# Tuning a nanobody against a Chloroflexota Rieske protein

The surface this nanobody covers is mostly loops, with a few strand residues among them, and it mixes small hydrophobic side chains with acidic and basic ones. It belongs to a Rieske domain-containing protein from Chloroflexota, and the sequence shown may be one domain of that protein.

Target: MASYNTVSIDLGPLSDFAKLPAPVEVRGWSYFLAQSRKGVYQLLSNVCPHRASPIVDWNGVFMCPDHGWRFEYTEGVCVNGPNARMVGFPVAVEDGRLIAELPDDFGPNAES

Starting nanobody (VHH): EVQLVESGGGLVQAGGSLRLSCVASGIDLDDGAIAWYRQPPGNERDWVATIYSDLTFYADSVKGRFTVSRDNAKNTLYLQMNSLEPEDTATYYCWDKEDKIWGQGTLVTVSS

Structure prediction before any mutation:
Amino acid sequence: MASYNTVSIDLGPLSDFAKLPAPVEVRGWSYFLAQSRKGVYQLLSNVCPHRASPIVDWNGVFMCPDHGWRFEYTEGVCVNGPNARMVGFPVAVEDGRLIAELPDDFGPNAES
Amino acid sequence: EVQLVESGGGLVQAGGSLRLSCVASGIDLDDGAIAWYRQPPGNERDWVATIYSDLTFYADSVKGRFTVSRDNAKNTLYLQMNSLEPEDTATYYCWDKEDKIWGQGTLVTVSS
């Protein structure tokens, strides 16, 4: 692993997440749990990569209300402009539970 | 095997129209984010339009002139290009934004 500053967080049993994308809060930070068309899970940060504004789930897309970038639900890829995407963190399925790998850094300096 | 194949390019006079097609195989276009890009001679690829579910998005340079649409029964993406200008001369590519798959491209040349 290239980074020694990550921790594994148990998000709970997979059965708790019947509808995706689903809002998830971990240690005071907000995410959307998403699954790719190939079945891979990840947490997508709700912090807009451009302006750090909270991304909302609105009218069939994730949307940054600050500058209007819109992102699709499975991998957070921007659909209305640049080749940009929401920040995503890997999630694995272990014994029927979702295990996220998130940065160990909990401080106010969370990256966007 | 996933493939995107563009067709419909050609030589057209300024003010004319063309309809491009992008036929997909090995991937379902139904609810994915699929885009048109273009690469003018000697330049980088520029985003043109995206269709995602029932939503469409356009670059400012083509708004009102180009229309993107999809025929799910044929797994085909279309780009209707009207009021073509010499600046629209480029190789046009379809692009599956989620799986990062490019087609081979189709050349459009707009003569004055």
């Amino acid at each position: 692993m290239a980074s020694y500053n990550t921790v594994s967080i148990d998000l709970g049993p997979l059965s708790d997440f019947a509808k995706l994308p689903a809002p998830v809060e971990v240690r005071g930070w907000s995410y959307f749990l998403a699954q790719s068309r190939k079945g891979v899970y990840q947490l997508l940060s709700n912090v807009c990569p451009h302006r750090a504004s909270p991304i909302v789930d609105w009218n069939g897309v994730f949307m940054c209300p600050d500058h209007g970038w819109r992102f699709e639900y499975t991998e957070g890829v921007c659909v209305n402009g640049p080749n940009a995407r929401m920040v995503g963190f890997p999630v694995a399925v272990e014994d029927g539970r979702l295990i996220a790998e998130l940065p160990d850094d909990f401080g106010p300096n969370a990256e966007s | 095997e996933v493939q995107l194949v563009e067709s419909g390019g050609g030589l057209v006079q300024a003010g004319g129209s063309l309809r491009l097609s992008c036929v997909a195989s090995g991937i379902d276009l139904d609810d994915g984010a699929i885009a048109w890009y273009r690469q003018p001679p000697g330049n980088e690829r520029d985003w043109v339009a995206t269709i995602y579910s029932d939503l469409t998005f356009y670059a400012d340079s083509v708004k009102g002139r180009f229309t993107v649409s999809r025929d799910n029964a044929k797994n085909t993406l279309y780009l209707q290009m009207n009021s073509l200008e010499p600046e629209d001369t480029a190789t046009y590519y379809c692009w599956d934004k989620e799986d990062k798959i490019w087609g081979q491209g189709t050349l459009v040349t707009v003569s004055s």

Every structure and outcome here is a computed prediction, not a measurement. Residues are numbered sequentially along each chain, not by an antibody scheme. Mutations are always in the binder, and each trial is made from, and compared with, the best design so far.

## Trial 1

Leu55→Phe with Phe57→Ile, both in CDR2, scores far below the starting design. Leu55 only grazes the target's Asn59 and Val61, while Phe57 lies against its Arg70, Val79 and Asn80. The variant cannot be placed reliably. Isoleucine may be a poor substitute for that broad ring, though the added bulk at 55 could also matter.

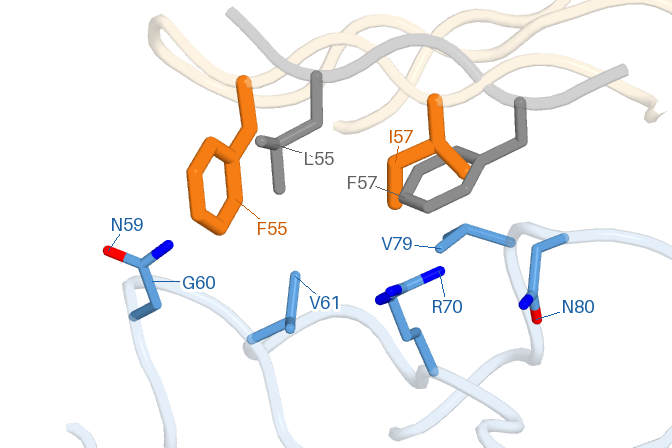
Phe57→Ile and Leu55→Phe near the target's Val61, Arg70 and Val79, with old side chains gray, new ones orange and target residues blue. In every panel, a dashed line is a polar contact in that particular model; the discussion ignores those that don't recur across predictions.

## Trial 2

Thr50→Val in CDR2 and Glu98→Arg in CDR3 together underperform badly in silico. Thr50 rests on the target's Val79 and hydrogen bonds to its backbone, which valine's side chain cannot do. Glu98 forms a salt bridge with the target's Arg37, so arginine would bring like charges together. Either could explain why no dependable pose emerges.

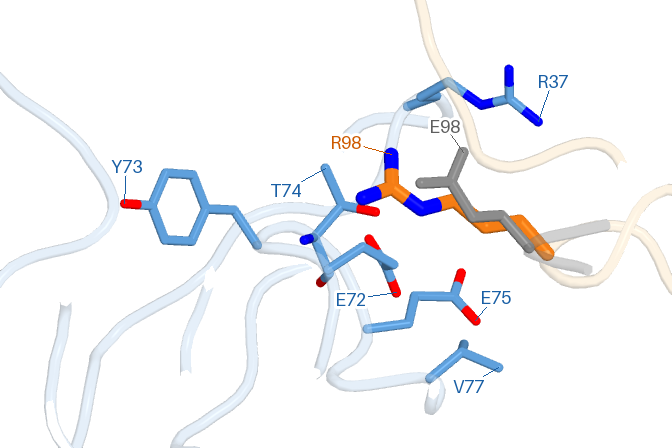
Glu98→Arg, laid onto the earlier design's pose, with the target's Arg37, Glu72 and Thr74.

## Trial 3

With Tyr52→Met and Asp96→Asn, the design scores well below the start. Tyr52 in CDR2 sits against the target's Val61 and Glu72 and hydrogen bonds to the backbone of its Tyr73. Asp96 in CDR3 pairs with the target's Arg37. The variant's placement is uncertain, but it gives up a ring, a hydroxyl and a charge, any of which may count.

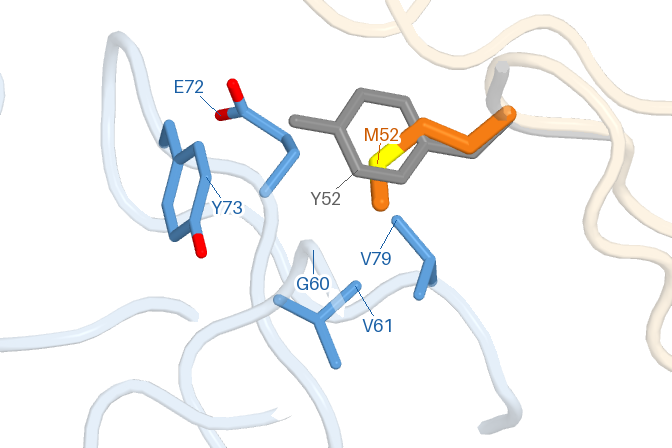
Tyr52→Met, laid onto the earlier design's pose, with the target's Val61, Glu72 and Tyr73.

## Trial 4

The pairing of Thr50→Ser and Asp96→Arg underperforms by a wide margin in silico. Serine keeps a hydroxyl but lacks threonine's methyl for packing on the target's Val79. Arginine replaces a salt-bridge partner of the target's Arg37 with a like charge. Repulsion is plausible, although no trustworthy pose is available to show it.

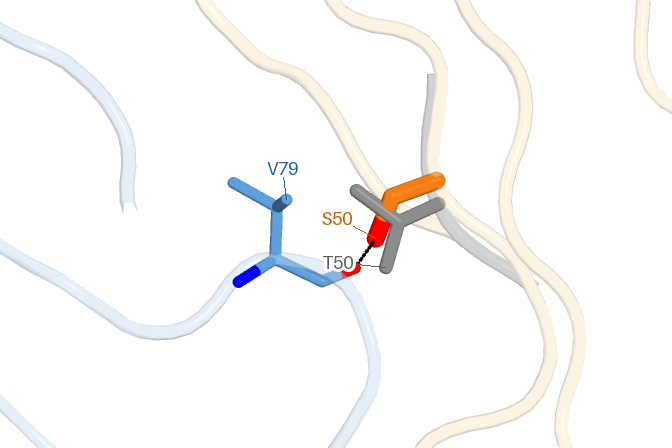
Thr50→Ser beside the target's Val79.

## Trial 5

Gly32→Leu in CDR1, combined with Asp96→Glu, scores below the starting design. Gly32 hardly reaches the target's Arg37, whereas Asp96 forms a salt bridge with it. Glutamate preserves the charge with a longer reach, and leucine adds nonpolar bulk nearby. The binder's position is unresolved, so contacts do not explain the loss.

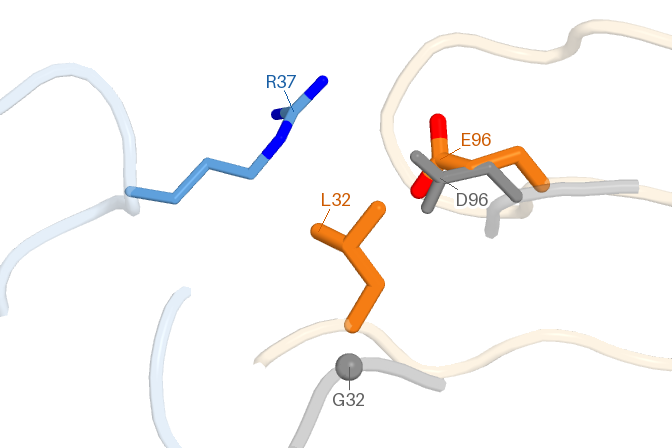
Asp96→Glu and Gly32→Leu with the target's Arg37.

## Trial 6

Thr50→Asp plus Asp99→Ile lands far below the start. The first mutation puts a charge against the target's hydrophobic Val79, which is likely to be costly. The second removes the CDR3 acid that bridges to the target's Arg37 and Lys38. No clear binding arrangement is predicted.

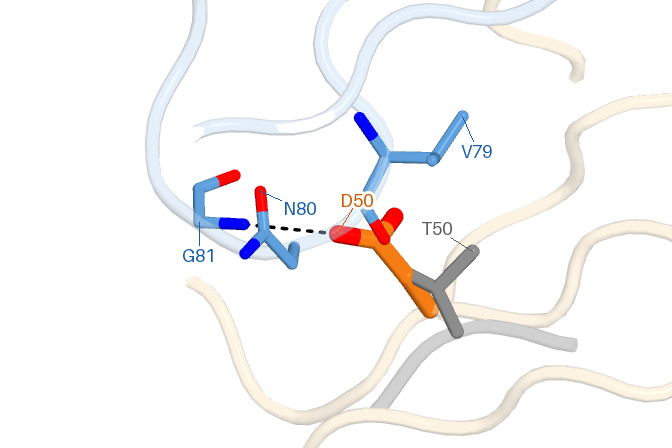
Thr50→Asp near the target's Val79, Asn80 and Gly81.

## Trial 7

A variant carrying Phe57→Tyr and Glu98→Asp underperforms in silico. Tyrosine adds a hydroxyl to the ring lying on the target's Arg70, Val79 and Asn80. Aspartate shortens the acid that reaches its Arg37 and Thr74. Both changes are conservative, and without a reliable pose the drop cannot be assigned to either.

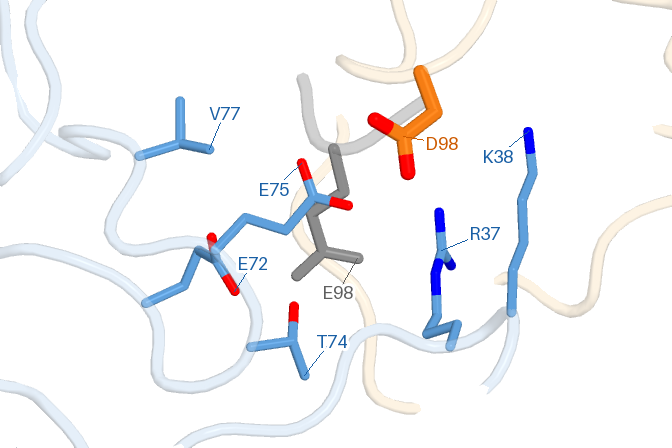
Glu98→Asp, laid onto the earlier design's pose, with the target's Arg37, Glu72 and Thr74.

## Trial 8

Leu55→Ser and Asp99→Glu score far below the start, which remains the best design so far. Serine removes a hydrophobic side chain at the edge of the target's Val61. Glutamate keeps the charge that pairs with the target's Arg37 and Lys38. Leu55 may matter more than its light contact suggests, but the modelled complex is too uncertain to tell.

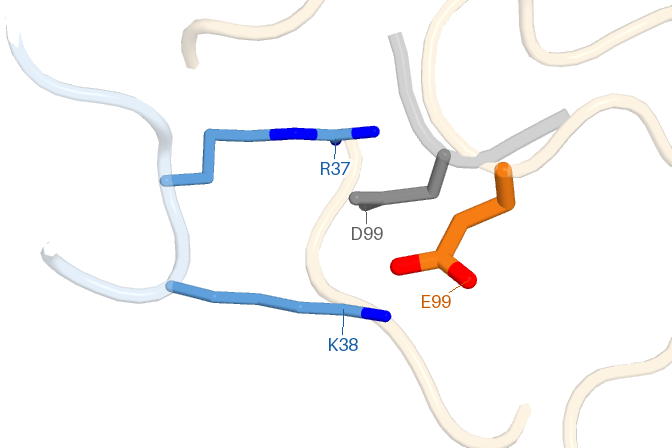
Asp99→Glu beside the target's Arg37 and Lys38.

## Trial 9

Lys97→Tyr and Asp99→Glu, both in CDR3, outperform the start by a wide margin in silico. Lys97 lies on the target's Val77 and hydrogen bonds to the backbone of its Cys78. Tyr97 gives up that bond but covers both Val77 and Val79, and a ring plausibly suits those valines better than a charged chain. Glu99 keeps the salt bridge to the target's Lys38 but not to its Arg37, and the binder's Leu55 settles against the target's Val61.

Asp99→Glu also appears in trial 8, which makes tyrosine the likelier contributor, though neither mutation is tested alone. Both carry forward in the new best design so far.

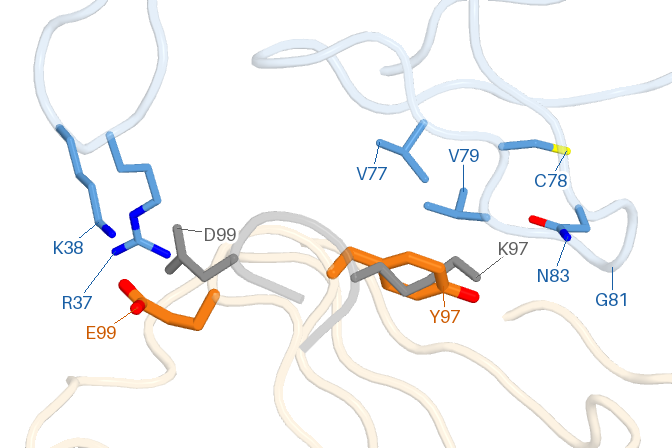
Lys97→Tyr and Asp99→Glu with the target's Arg37, Lys38, Val77 and Val79.

## Trial 10

Thr50→Val with Tyr52→Ile scores far below the best design so far. The original CDR2 side chains hydrogen bond to the target's backbone, Thr50 at Val79 and Tyr52 at Tyr73. Neither replacement has a hydroxyl, and isoleucine also lacks the ring that covers the target's Val61 and Glu72. Losing these anchors may be why the variant finds no convincing pose.

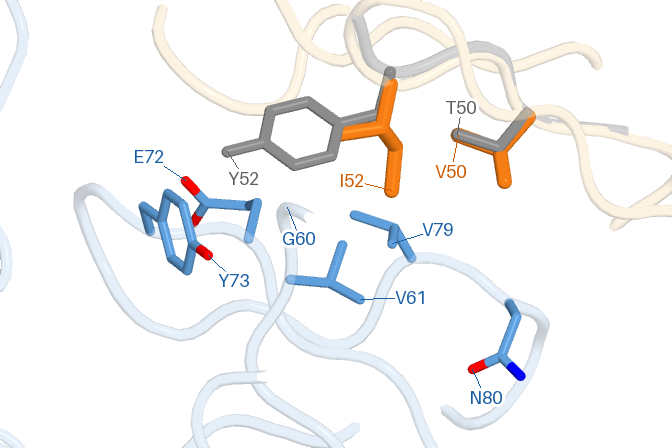
Tyr52→Ile and Thr50→Val, laid onto the earlier design's pose, with the target's Val61, Tyr73 and Val79.

## Trial 11

Together, Thr50→Ser and Tyr97→Leu underperform in silico. Ser50 keeps the hydrogen bond to the backbone of the target's Val79 but stops packing against that residue. Leu97 still touches the target's Val77 and Val79. Elsewhere, the binder's Lys100 loses the salt bridge it makes with the target's Glu75 in the best design so far. Thinner packing and the lost charge pair could both contribute.

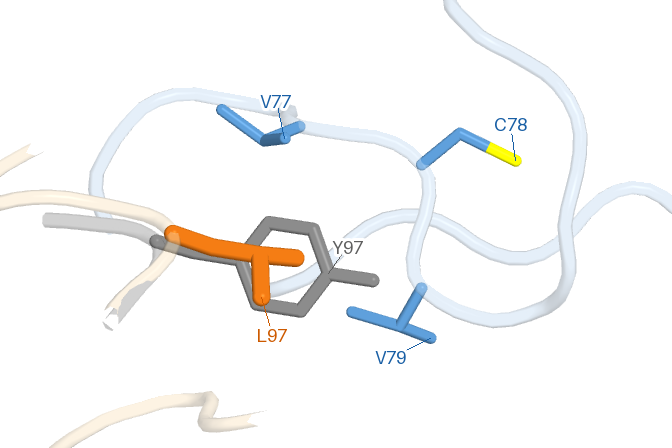
Tyr97→Leu against the target's Val77, Cys78 and Val79.

## Trial 12

Phe57→Ser plus Tyr97→Met scores well below the best design so far. This removes two rings that meet the target's Val79, one from CDR2 and one from CDR3. Serine is probably too small to span the target's Arg70, Val79 and Asn80, and methionine is more flexible than tyrosine. The prediction settles on no firm pose.

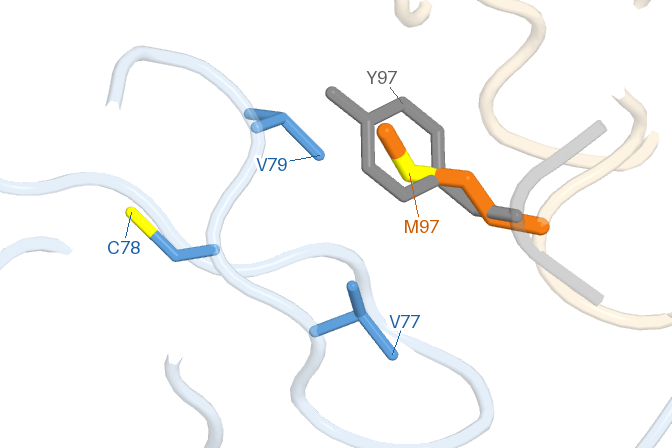
Tyr97→Met by the target's Val77, Cys78 and Val79.

## Trial 13

The design with Leu29→Trp and Phe57→Asp underperforms heavily in silico. In CDR1, Trp29 only brushes the target's Arg37, as leucine does. Asp57 gains a salt bridge with the target's Arg70 and still touches its Asn80, but loses Val79.

The rest of the interface shifts too. The binder's Tyr52 picks up the target's Val79, and Glu98 gains hydrogen bonds to the target's Ser36 and Lys38 backbone. However, Tyr52 loses its bond to the target's Tyr73, and Leu55 and Tyr97 come off the target's Val61 and Val79, respectively. The new polar contacts apparently do not make up for these losses.

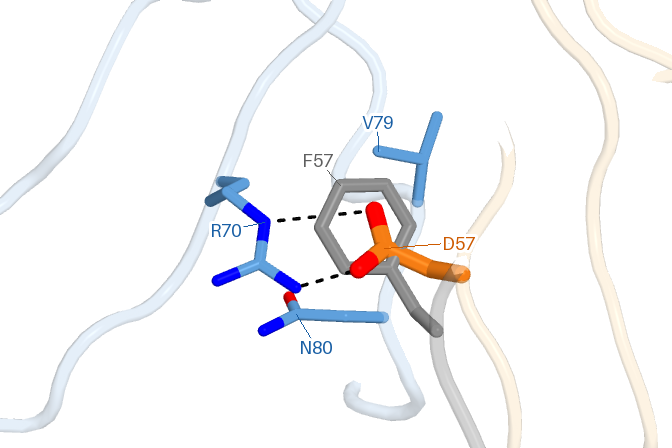
Phe57→Asp with the target's Arg70, Val79 and Asn80.

## Trial 14

Leu29→Tyr and Glu98→Lys score far below the best design so far. Leu29 is peripheral, while Glu98 now lies along the target's Arg37 and hydrogen bonds to that residue's backbone and to the target's Thr74. Lysine might suit the target's nearby Glu75, but it brings positive charge toward Arg37, as arginine does in trial 2. That remains an inference, since the pose is unreliable.

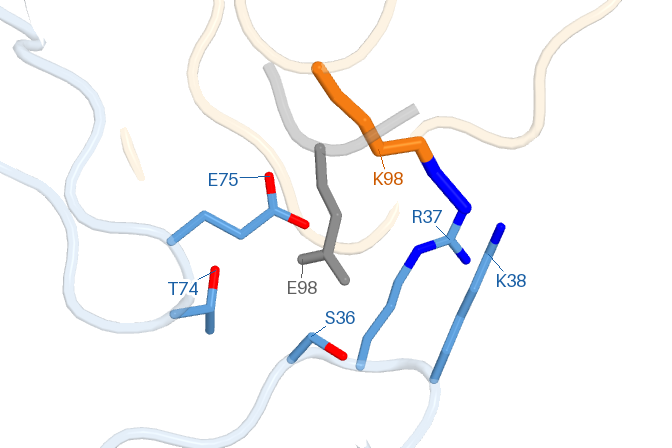
Glu98→Lys among the target's Arg37, Lys38, Thr74 and Glu75.

## Trial 15

Combining Tyr52→Asp with Phe57→Ile gives a design that underperforms severely in silico. CDR2 loses the rings covering the target's Val61 and Val79, and a short acid arrives near the target's Glu72. Poorer packing and charge repulsion are both possible causes, with no credible pose to separate them.

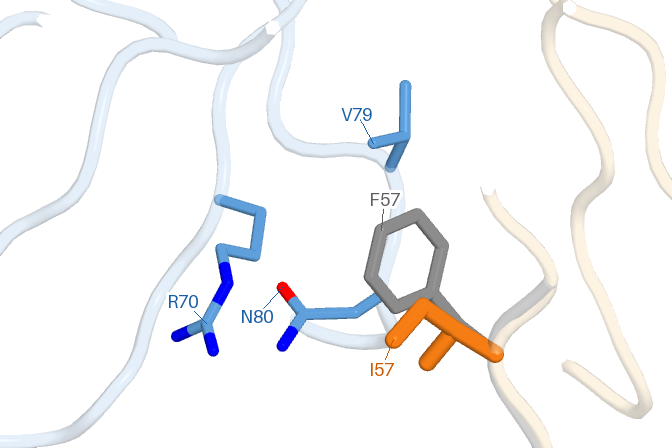
Phe57→Ile, laid onto the earlier design's pose, with the target's Arg70, Val79 and Asn80.

## Trial 16

Asp28→Arg in CDR1, paired with Thr50→Ile, scores well below the best design so far. Asp28 makes only glancing contact with the target's Arg37, but reversing its charge may be unfavorable there. Isoleucine cannot make Thr50's hydrogen bond to the backbone of the target's Val79. Where this variant sits is unclear.

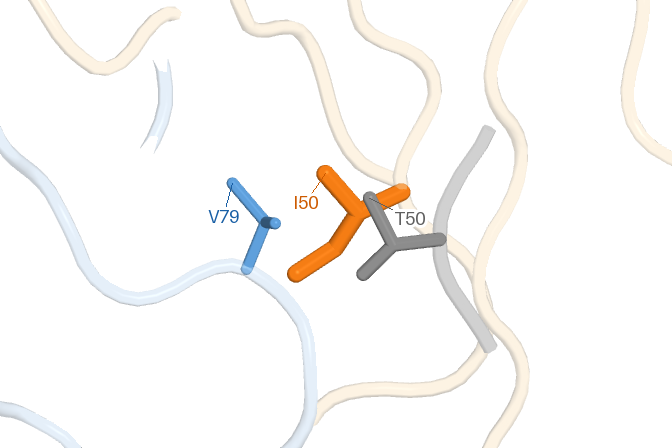
Thr50→Ile next to the target's Val79.

## Trial 17

Tyr97→Arg and Lys100→His, both in CDR3, underperform sharply in silico. Arginine returns a positive charge to the position over the target's Val77 and Val79. Histidine, mostly neutral, is unlikely to keep Lys100's salt bridge with the target's Glu75. No well-defined complex is predicted, so either could be responsible.

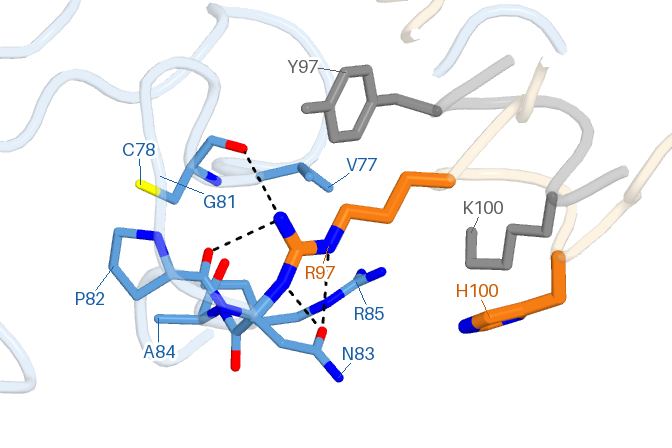
Tyr97→Arg and Lys100→His near the target's Val77, Cys78 and Arg85.

## Trial 18

Gly32→Tyr with Glu98→Asp scores above the best design so far. Where glycine scarcely meets the target, Tyr32 lies against the target's Arg37 and Glu72 and hydrogen bonds to its Glu72 and Thr74. Asp98 gives up glutamate's hydrogen bonds to the target's Thr74 and Arg37 backbone, but keeps packing on Arg37 and forms a salt bridge with it. It also no longer sits close to the like charge of the target's Glu75.

The shorter acid may leave room for tyrosine to take over at Thr74. Glu98→Asp is also part of trial 7, so any benefit may depend on its partners. Both mutations are kept.

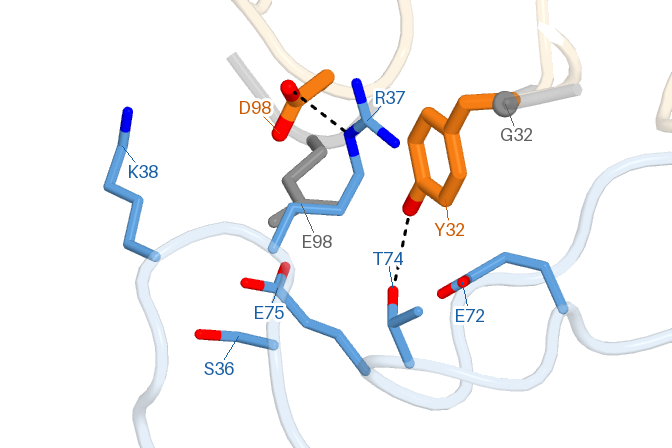
Glu98→Asp and Gly32→Tyr with the target's Arg37, Glu72, Thr74 and Glu75.

## The final design

The best design overall comes from trial 18 and carries Gly32→Tyr, Lys97→Tyr, Glu98→Asp and Asp99→Glu. It scores far above the start, and its predicted interface is moderately confident.

Final nanobody: EVQLVESGGGLVQAGGSLRLSCVASGIDLDDYAIAWYRQPPGNERDWVATIYSDLTFYADSVKGRFTVSRDNAKNTLYLQMNSLEPEDTATYYCWDYDEKIWGQGTLVTVSS

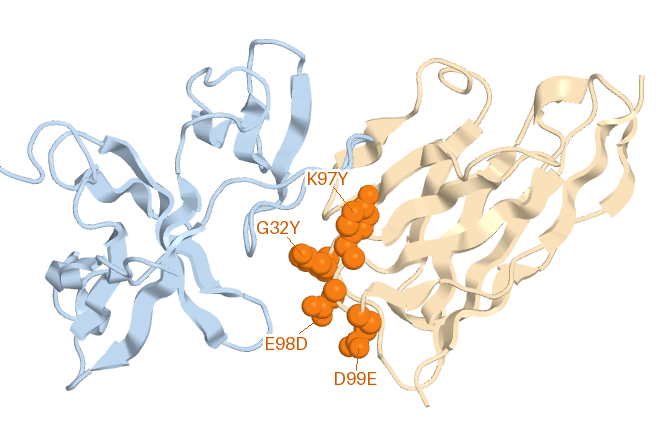
The whole final complex, with the target pale blue, the binder pale orange and side chains that differ from the start as orange spheres.

## What this target wants from a binder

Every trial changes two residues, so these preferences are inferred from pairs.

The predictions favor aromatic cover around the target's Val79. The binder's Phe57 spans the target's Arg70, Val79 and Asn80, while Tyr97 covers its Val77 and Val79. Thr50 supplies both packing and a backbone hydrogen bond at Val79. The binder's framework Trp47, never varied, rests on the target's Asn80 and Gly81.

Around the target's Val61 and Glu72, they favor tyrosines at binder positions 32 and 52, which pack and hydrogen bond at once, with the hydrophobic Leu55 beside Val61.

They also favor complementary charges: the binder's Asp30 and Asp98 pair with the target's Arg37, and Lys100 pairs with its Glu75. Glu99 makes no notable contact in the final model, so its value is uncertain.

The predictions argue against positive charge near the target's Arg37, against replacing the binder's Thr50, and against stripping the rings from binder positions 52, 57 and 97, even to gain a salt bridge.